# Mutating a nanobody against a Natranaerovirga hemerythrin-domain protein

The target was a hemerythrin HHE cation binding domain-containing protein from Natranaerovirga, possibly a single domain of it.

Target sequence: MRQLQMLNKQHKGIYELINEIKRLTNESVNKNANTIAMKINKLAGILKIHLSSEDKYMYPSLMNNKDEKVSYIAQDFVKEMGGLSETFKDYKTQFNTVTKIVNNIDDFKIHTNTVLTKLQERLTREDTQLYQMIEKI

Starting nanobody, numbered sequentially: EVQLVESGGGLVQPGGSLRLSCAASDYPVSNLITGWYRQAPGKGREFVAAIISRHRTEYADSVKGRFTISRDNSKNTVYLQMNSLRAEDTAVYYCAARGYSGFGDEYWGQGTQVTVSS

The predicted pose of the binder on its target:
């Protein structure tokens, strides 16, 4: 399934960006703030493209599946992602420039760890649950 | 870009029925969460009904049992069957759609007037 290969590649790119942001933050926020801000903005763009791809190629078959179990599992994932999307949007707005990051370093470190870890864990559950369901359909 | 066009509004007596249609173009309605909202003069826009998935529809409490939302994928159209209409149902009814993920844009029609009056 070519669409599933594309979604998996997008996940790998997102994971790499998350790991880089965390690494740069742990190394030095002050020295790395410009690179971090650029990577946060890139992550937001790639995530938007990825979620649009899932809306187009994955969720329709799951949400419209004849099997209620499949549809309800997909609905739970959609509901969770809606909340995480709002959380990530707030994170980006708070920290998408050098000035915002360096003026709030302690808050930035805390939110980077919590928000990006939740995002990574949520996408990992897609790898292990939703993408497995798509392969069986 | 998804374009939504409502139709089927009009003047109806209390207790009557209307069926609203929302024709979508340039994108399948089956790929979207679709629904209806309404706005009475001087009031905010309120939720009426939505199709979340094949197995799940949602309704505002004020319309449960009277309104039925449905979808015909072959016509790329969403419907709102409104029965037992009341004066308080008078509003402009808007069709709305969004992607499943919550990151995408919301799409709105231009609205269709429903007036419930003797």
């Amino acid at each position: 399934m070519r669409q599933l290969q594309m979604l998996n590649k997008q996940h790998k790119g997102i994971y790499e960006l998350i790991n880089e942001i965390k690494r740069l933050t742990n190394e030095s926020v002050n020295k790395n703030a410009n690179t971090i801000a650029m990577k946060i903005n890139k992550l937001a763009g790639i995530l938007k493209i990825h979620l649009s791809s899932e809306d187009k190629y994955m969720y329709p078959s799951l949400m419209n599946n004849k099997d209620e179990k499949v549809s309800y599992i997909a609905q739970d994932f959609v509901k969770e992602m809606g909340g995480l999307s709002e959380t990530f949007k707030d994170y980006k707005t708070q920290f998408n420039t050098v000035t915002k990051i360096v003026n709030n370093i302690d808050d930035f470190k805390i939110h980077t760890n919590t928000v990006l870890t939740k995002l990574q864990e949520r996408l990992t559950r897609e790898d292990t649950q939703l993408y497995q369901m798509i392969e069986k359909i | 870009e998804v374009q939504l066009v409502e139709s089927g509004g009009g003047l109806v007596q209390p207790g009557g029925s209307l069926r609203l249609s929302c024709a979508a173009s340039d994108y399948p309605v089956s790929n979207l969460i679709t629904g209806w909202y309404r706005q009475a003069p001087g009031k905010g826009r309120e939720f009426v009904a939505a199709i979340i998935s094949r197995h799940r529809t949602e309704y505002a409490d004020s319309v449960k049992g009277r309104f039925t939302i449905s979808r015909d994928n072959s016509k790329n159209t969403v419907y709102l069957q409104m029965n037992s209409l009341r004066a308080e149902d008078t509003a402009v009814y808007y069709c709305a759609a969004r992607g499943y993920s919550g990151f995408g844009d919301e799409y709105w029609g231009q609205g269709t007037q429903v007036t419930v009056s003797s």

However plausible, the structures and binding effects described here were computed, not measured.

## 1. H55W/S101H

H55W/S101H raised predicted binding relative to the starting nanobody and gave the first working design. In CDR3, His101 kept serine's hydrogen bonds to target Asp55 and extended its packing from Leu51 to Asp55, Tyr59, Val78 and Met81. In CDR2, Trp55 still lay against target Lys66 and Glu68, but kept only one of two hydrogen bonds, to the Asn65 backbone. Fuller coverage of a largely hydrophobic patch by His101 may explain the gain, although neither mutation was tested alone.

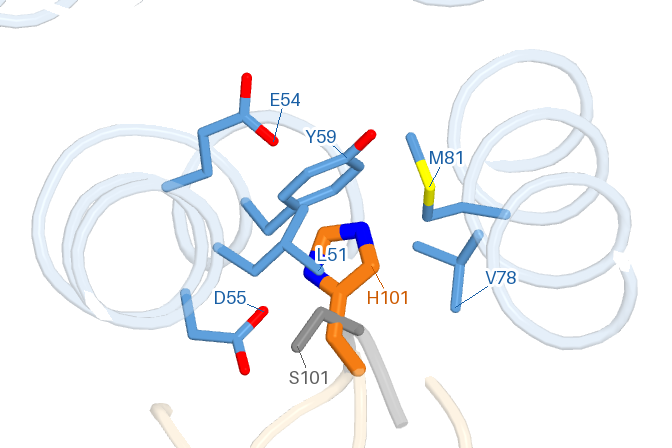
S101H (old side chain gray, new orange) with target Leu51, Asp55, Tyr59, Val78 and Met81 (blue). These views use one predicted model apiece and draw its polar contacts as dashes; a bond that most other predictions lack is treated as absent in the text.

## 2. S53L

Owing to S53L, the modelled complex weakened greatly, and the mutation was rejected. Ser53 in CDR2 had touched target Met63 and hydrogen-bonded to Ser71 and Gln75. The mutant could not be placed reliably, but leucine's bulk and lack of a hydroxyl probably suited this polar site poorly.

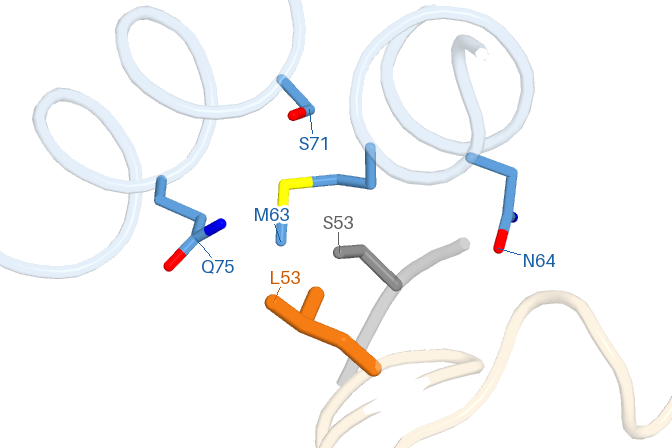
S53L with target Met63, Ser71 and Gln75.

## 3. N31H/R54M

When introduced into the working design, N31H/R54M had little effect on predicted binding and was not kept. His31 in CDR1 rested on target Pro60, as asparagine had. Met54 in CDR2 retained arginine's contacts with target Asn64 but lost the Met63 backbone hydrogen bond and Lys66 packing. A new hydrogen bond from binder Tyr100 to Asn64 may have compensated.

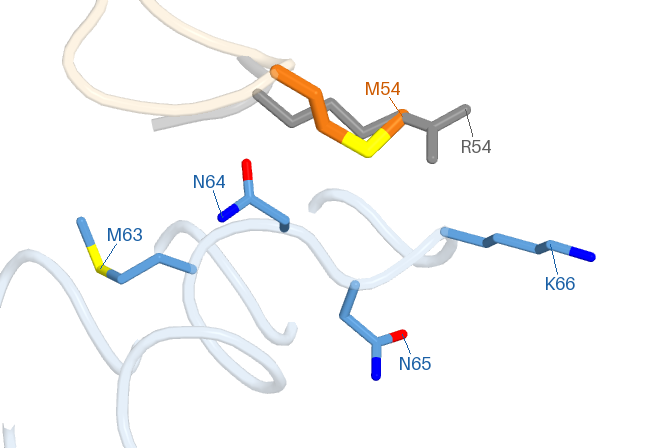
R54M with target Met63, Asn64 and Lys66.

## 4. Y100D

Weaker binding was computed for Y100D, which was discarded. Tyr100 in CDR3 had covered target Asp55, Tyr59, Pro60, Met63 and Val78. Aspartate kept the backbone hydrogen bond to Asp55 but packed only against Tyr59 and Met63, and brought a negative charge near Asp55. Lost hydrophobic contact and repulsion probably both contributed.

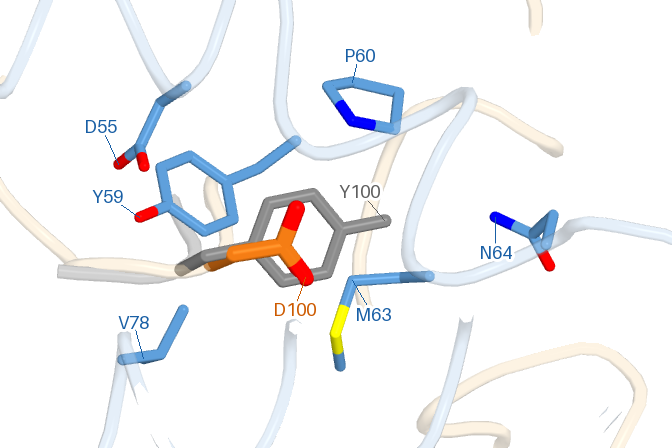
Y100D with target Asp55, Tyr59, Pro60, Met63 and Val78.

## 5. S30D/F103V

Carrying S30D/F103V, the binder formed a stronger predicted interaction and became the working design. Asp30 in CDR1 preserved the backbone hydrogen bond to target Asn64. In CDR3, Phe103 had contacted target Leu51 and Ser85, whereas Val103 contacted Leu51 and Ser52. The compact side chain may have fitted this helix better, but the two mutations were not separated.

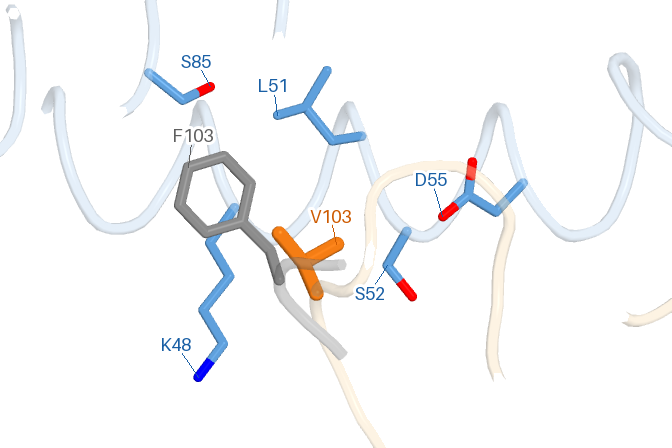
F103V with target Leu51, Ser52 and Ser85.

## 6. V103D

V103D lowered predicted binding, so valine was retained. Aspartate gave up the packing against target Leu51 and Ser52 and only grazed Lys48, while binder Ser53 and Arg54 each lost a hydrogen bond. Nonpolar contact appeared to matter more here than an acid near the lysine.

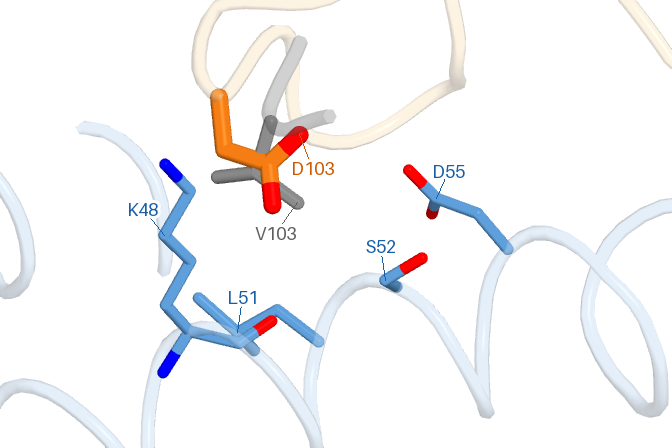
V103D with target Lys48, Leu51 and Ser52.

## 7. N31E/Y100K

With N31E/Y100K, the modelled complex weakened sharply, and the pair was dropped. Binder Asn31 and Tyr100 had both rested on target Pro60, the tyrosine also covering Tyr59 and Met63. No dependable binding geometry emerged for the mutant. Two charges on this hydrophobic surface were plausibly costly, though their individual shares remained unknown.

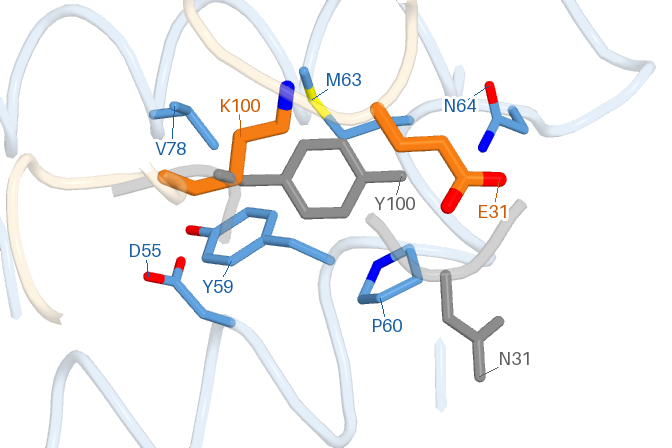
N31E/Y100K with target Asp55, Tyr59, Pro60 and Met63.

## 8. Y100W

Introducing Y100W improved predicted binding, and it was carried forward. Tryptophan retained the backbone hydrogen bond to target Asp55 and the packing on Tyr59, Pro60 and Met63. It also reached Val78, which tyrosine had not done in the current working design. The broader ring apparently outweighed the loss of tyrosine's hydrogen bond to Asn64.

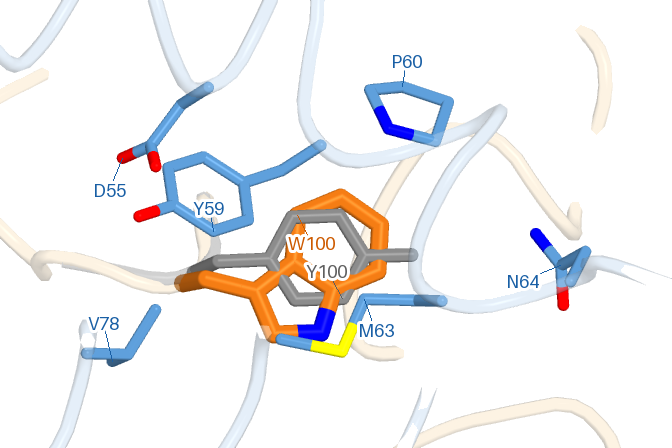
Y100W with target Tyr59, Pro60, Met63, Asn64 and Val78.

## 9. G99N

The computed result for G99N was weaker binding, and glycine stayed. Gly99 in CDR3 had scarcely met target Asp55. Asparagine packed against it, but backbone hydrogen bonds from binder Trp100 to Asp55 and from Arg54 to Asn64 disappeared. The added side chain may have disturbed the seating of the loop.

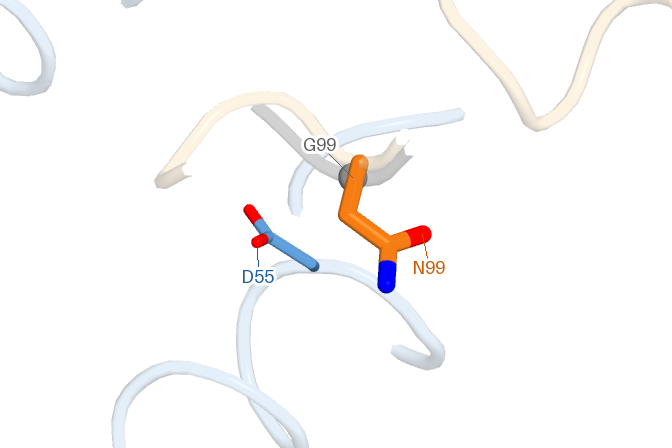
G99N with target Asp55.

## 10. I52M

Bearing I52M, the binder matched the working design in predicted binding, and the mutation was not adopted. Ile52 in CDR2 had only brushed target Met63 and Gln75, and methionine brushed Met63 alone. So marginal a contact presumably left little to gain or lose.

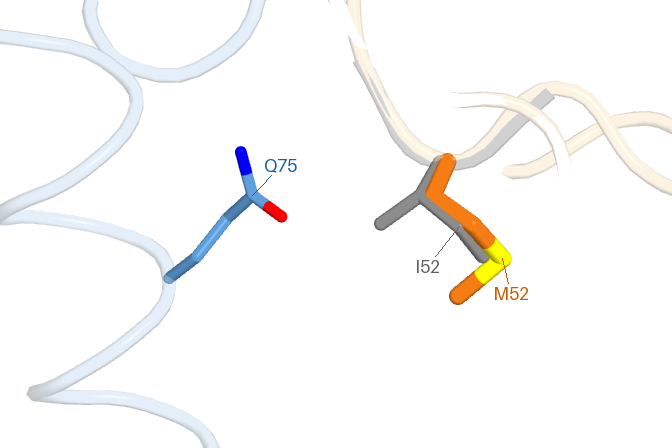
I52M with target Gln75.

## 11. H101W

H101W sent predicted binding far below the working design and was rejected. Tryptophan packed against the same target residues as histidine and gained a hydrogen bond to Glu54, but kept only the backbone bond to Asp55. Binder Trp100 also lost target Val78, and Ser53 its bond to Ser71. The larger ring probably sacrificed a valuable polar contact and crowded its neighbour.

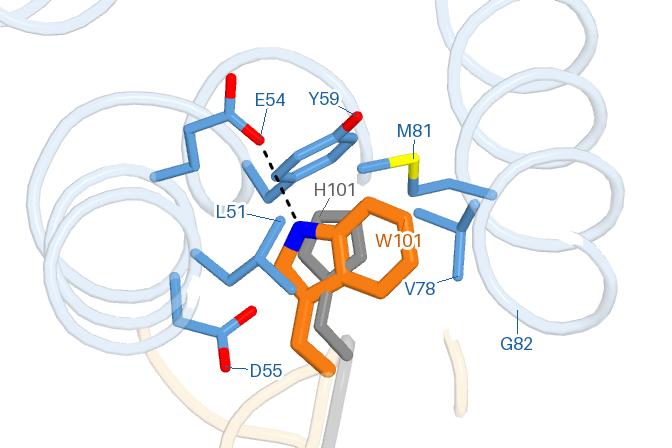
H101W with target Leu51, Glu54, Asp55, Tyr59, Val78 and Met81.

## 12. I52F/G99Y

As a result of I52F/G99Y, the modelled complex became much weaker, and neither mutation was kept. Tyr99 packed against target Asp55 and Lys56, while Phe52 made no lasting contact. Binder Ser53 lost its hydrogen bonds to Ser71 and Gln75, and Arg54 its bond to Met63, suggesting that one or both rings displaced CDR2.

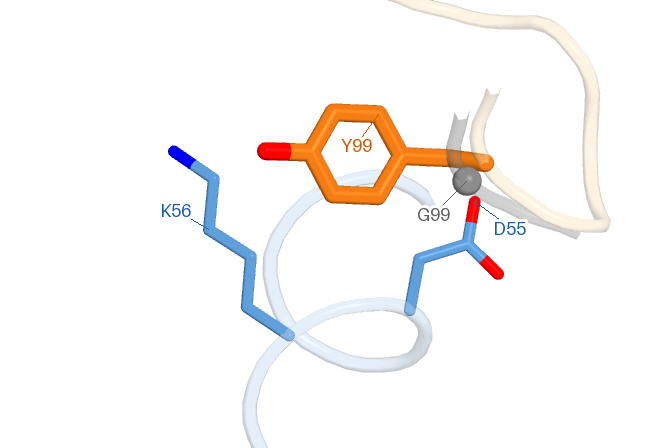
G99Y with target Asp55 and Lys56.

## 13. G99D/V103L

Placed in the working design, G99D/V103L impaired predicted binding and was discarded. Asp99 pressed against the like-charged target Asp55, and the same two backbone hydrogen bonds vanished as with G99N. Leu103 kept target Lys48 and Leu51 but lost Ser52. The repeated pattern pointed towards position 99 without excluding a cost from leucine.

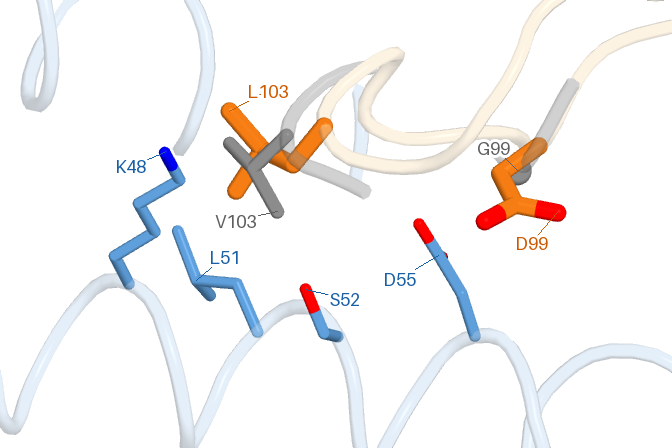
G99D/V103L with target Lys48, Leu51, Ser52 and Asp55.

## 14. R54G/V103I

Weaker binding was calculated for R54G/V103I, leaving the working design unchanged. Gly54 preserved the backbone hydrogen bonds to target Met63 and Asn64 but no longer packed against Asn64 or Lys66. Ile103, like leucine, missed target Ser52. Either loss of packing, or glycine's added flexibility, could have been responsible.

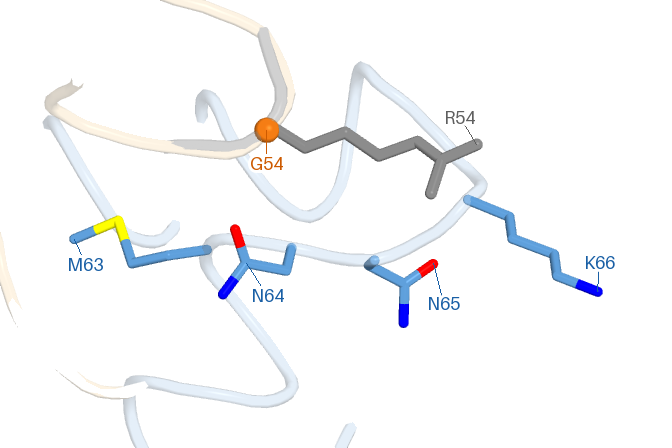
R54G with target Met63, Asn64 and Lys66.

## 15. D30E/R56Y

With D30E/R56Y, the binder's predicted interaction roughly equalled that of the working design, which was retained. Glu30 kept the backbone hydrogen bond to target Asn64 but not the packing. Tyr56 in CDR2 lay against target Gln75 without arginine's hydrogen bond, and binder Arg54 lost its bond to Asn64. These contacts seemed individually dispensable.

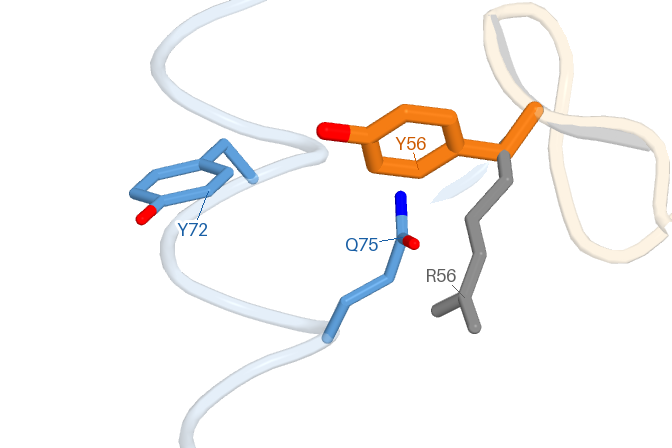
R56Y with target Tyr72 and Gln75.

## 16. D30I/G99R

D30I/G99R reduced predicted binding greatly and was rejected. Ile30 reproduced aspartate's contacts with target Asn64. Arg99 packed against target Asp55 without forming a salt bridge, and binder Val103 lost Ser52. These small changes did not explain so large a drop, although it agreed with the other replacements of Gly99.

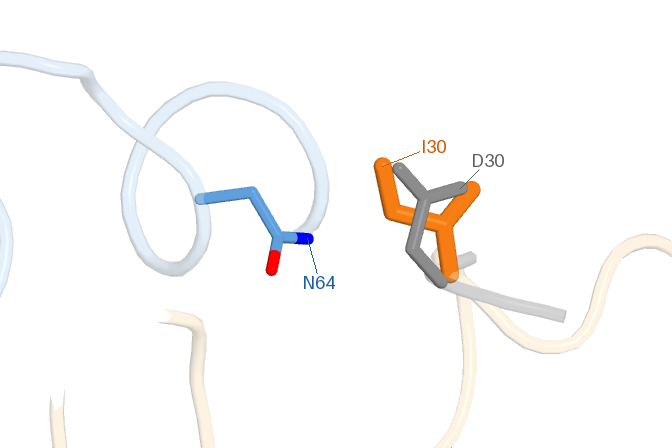
D30I with target Asn64.

## The final design and the target's preferences

The best design, from trial 8, combined S30D, H55W, Y100W, H101 in place of serine (S101H) and F103V. Its interface was confidently modelled, and its predicted binding far exceeded that of the starting nanobody.

Final sequence: EVQLVESGGGLVQPGGSLRLSCAASDYPVDNLITGWYRQAPGKGREFVAAIISRWRTEYADSVKGRFTISRDNSKNTVYLQMNSLRAEDTAVYYCAARGWHGVGDEYWGQGTQVTVSS

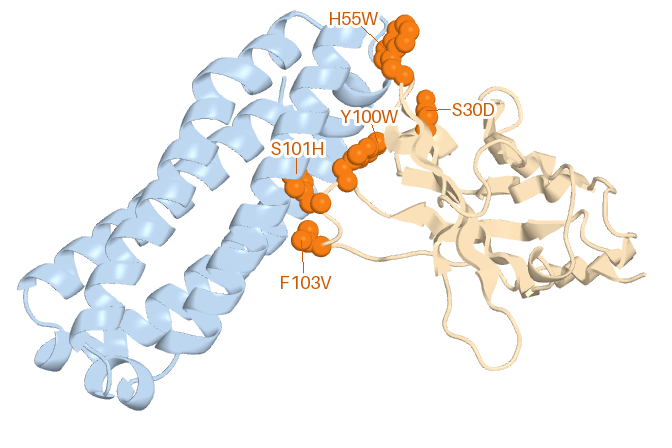
The final complex, with the target pale blue, the binder pale orange and the mutated side chains as orange spheres.

In CDR3, the predictions favored tryptophan at 100, covering target Tyr59, Pro60, Met63 and Val78, and histidine at 101, which combined packing with hydrogen bonds to Asp55. Compact, nonpolar valine suited position 103 beside target Lys48, Leu51 and Ser52. In CDR2, they favored a small polar serine at 53 for target Ser71 and Gln75. Binder Arg54 and Trp55 held the target segment from Met63 to Glu68, with Asp30 and framework Arg71 bonding to Asn64, although the benefits of Trp55 and Asp30 were never isolated.

Positions 31 and 56 tolerated histidine and tyrosine in paired mutations, and 52 tolerated methionine. The predictions argued against charge at 100, aspartate at 103, leucine at 53 and tryptophan at 101. They also favored leaving Gly99 alone, since every design with a side chain there was predicted to bind less well.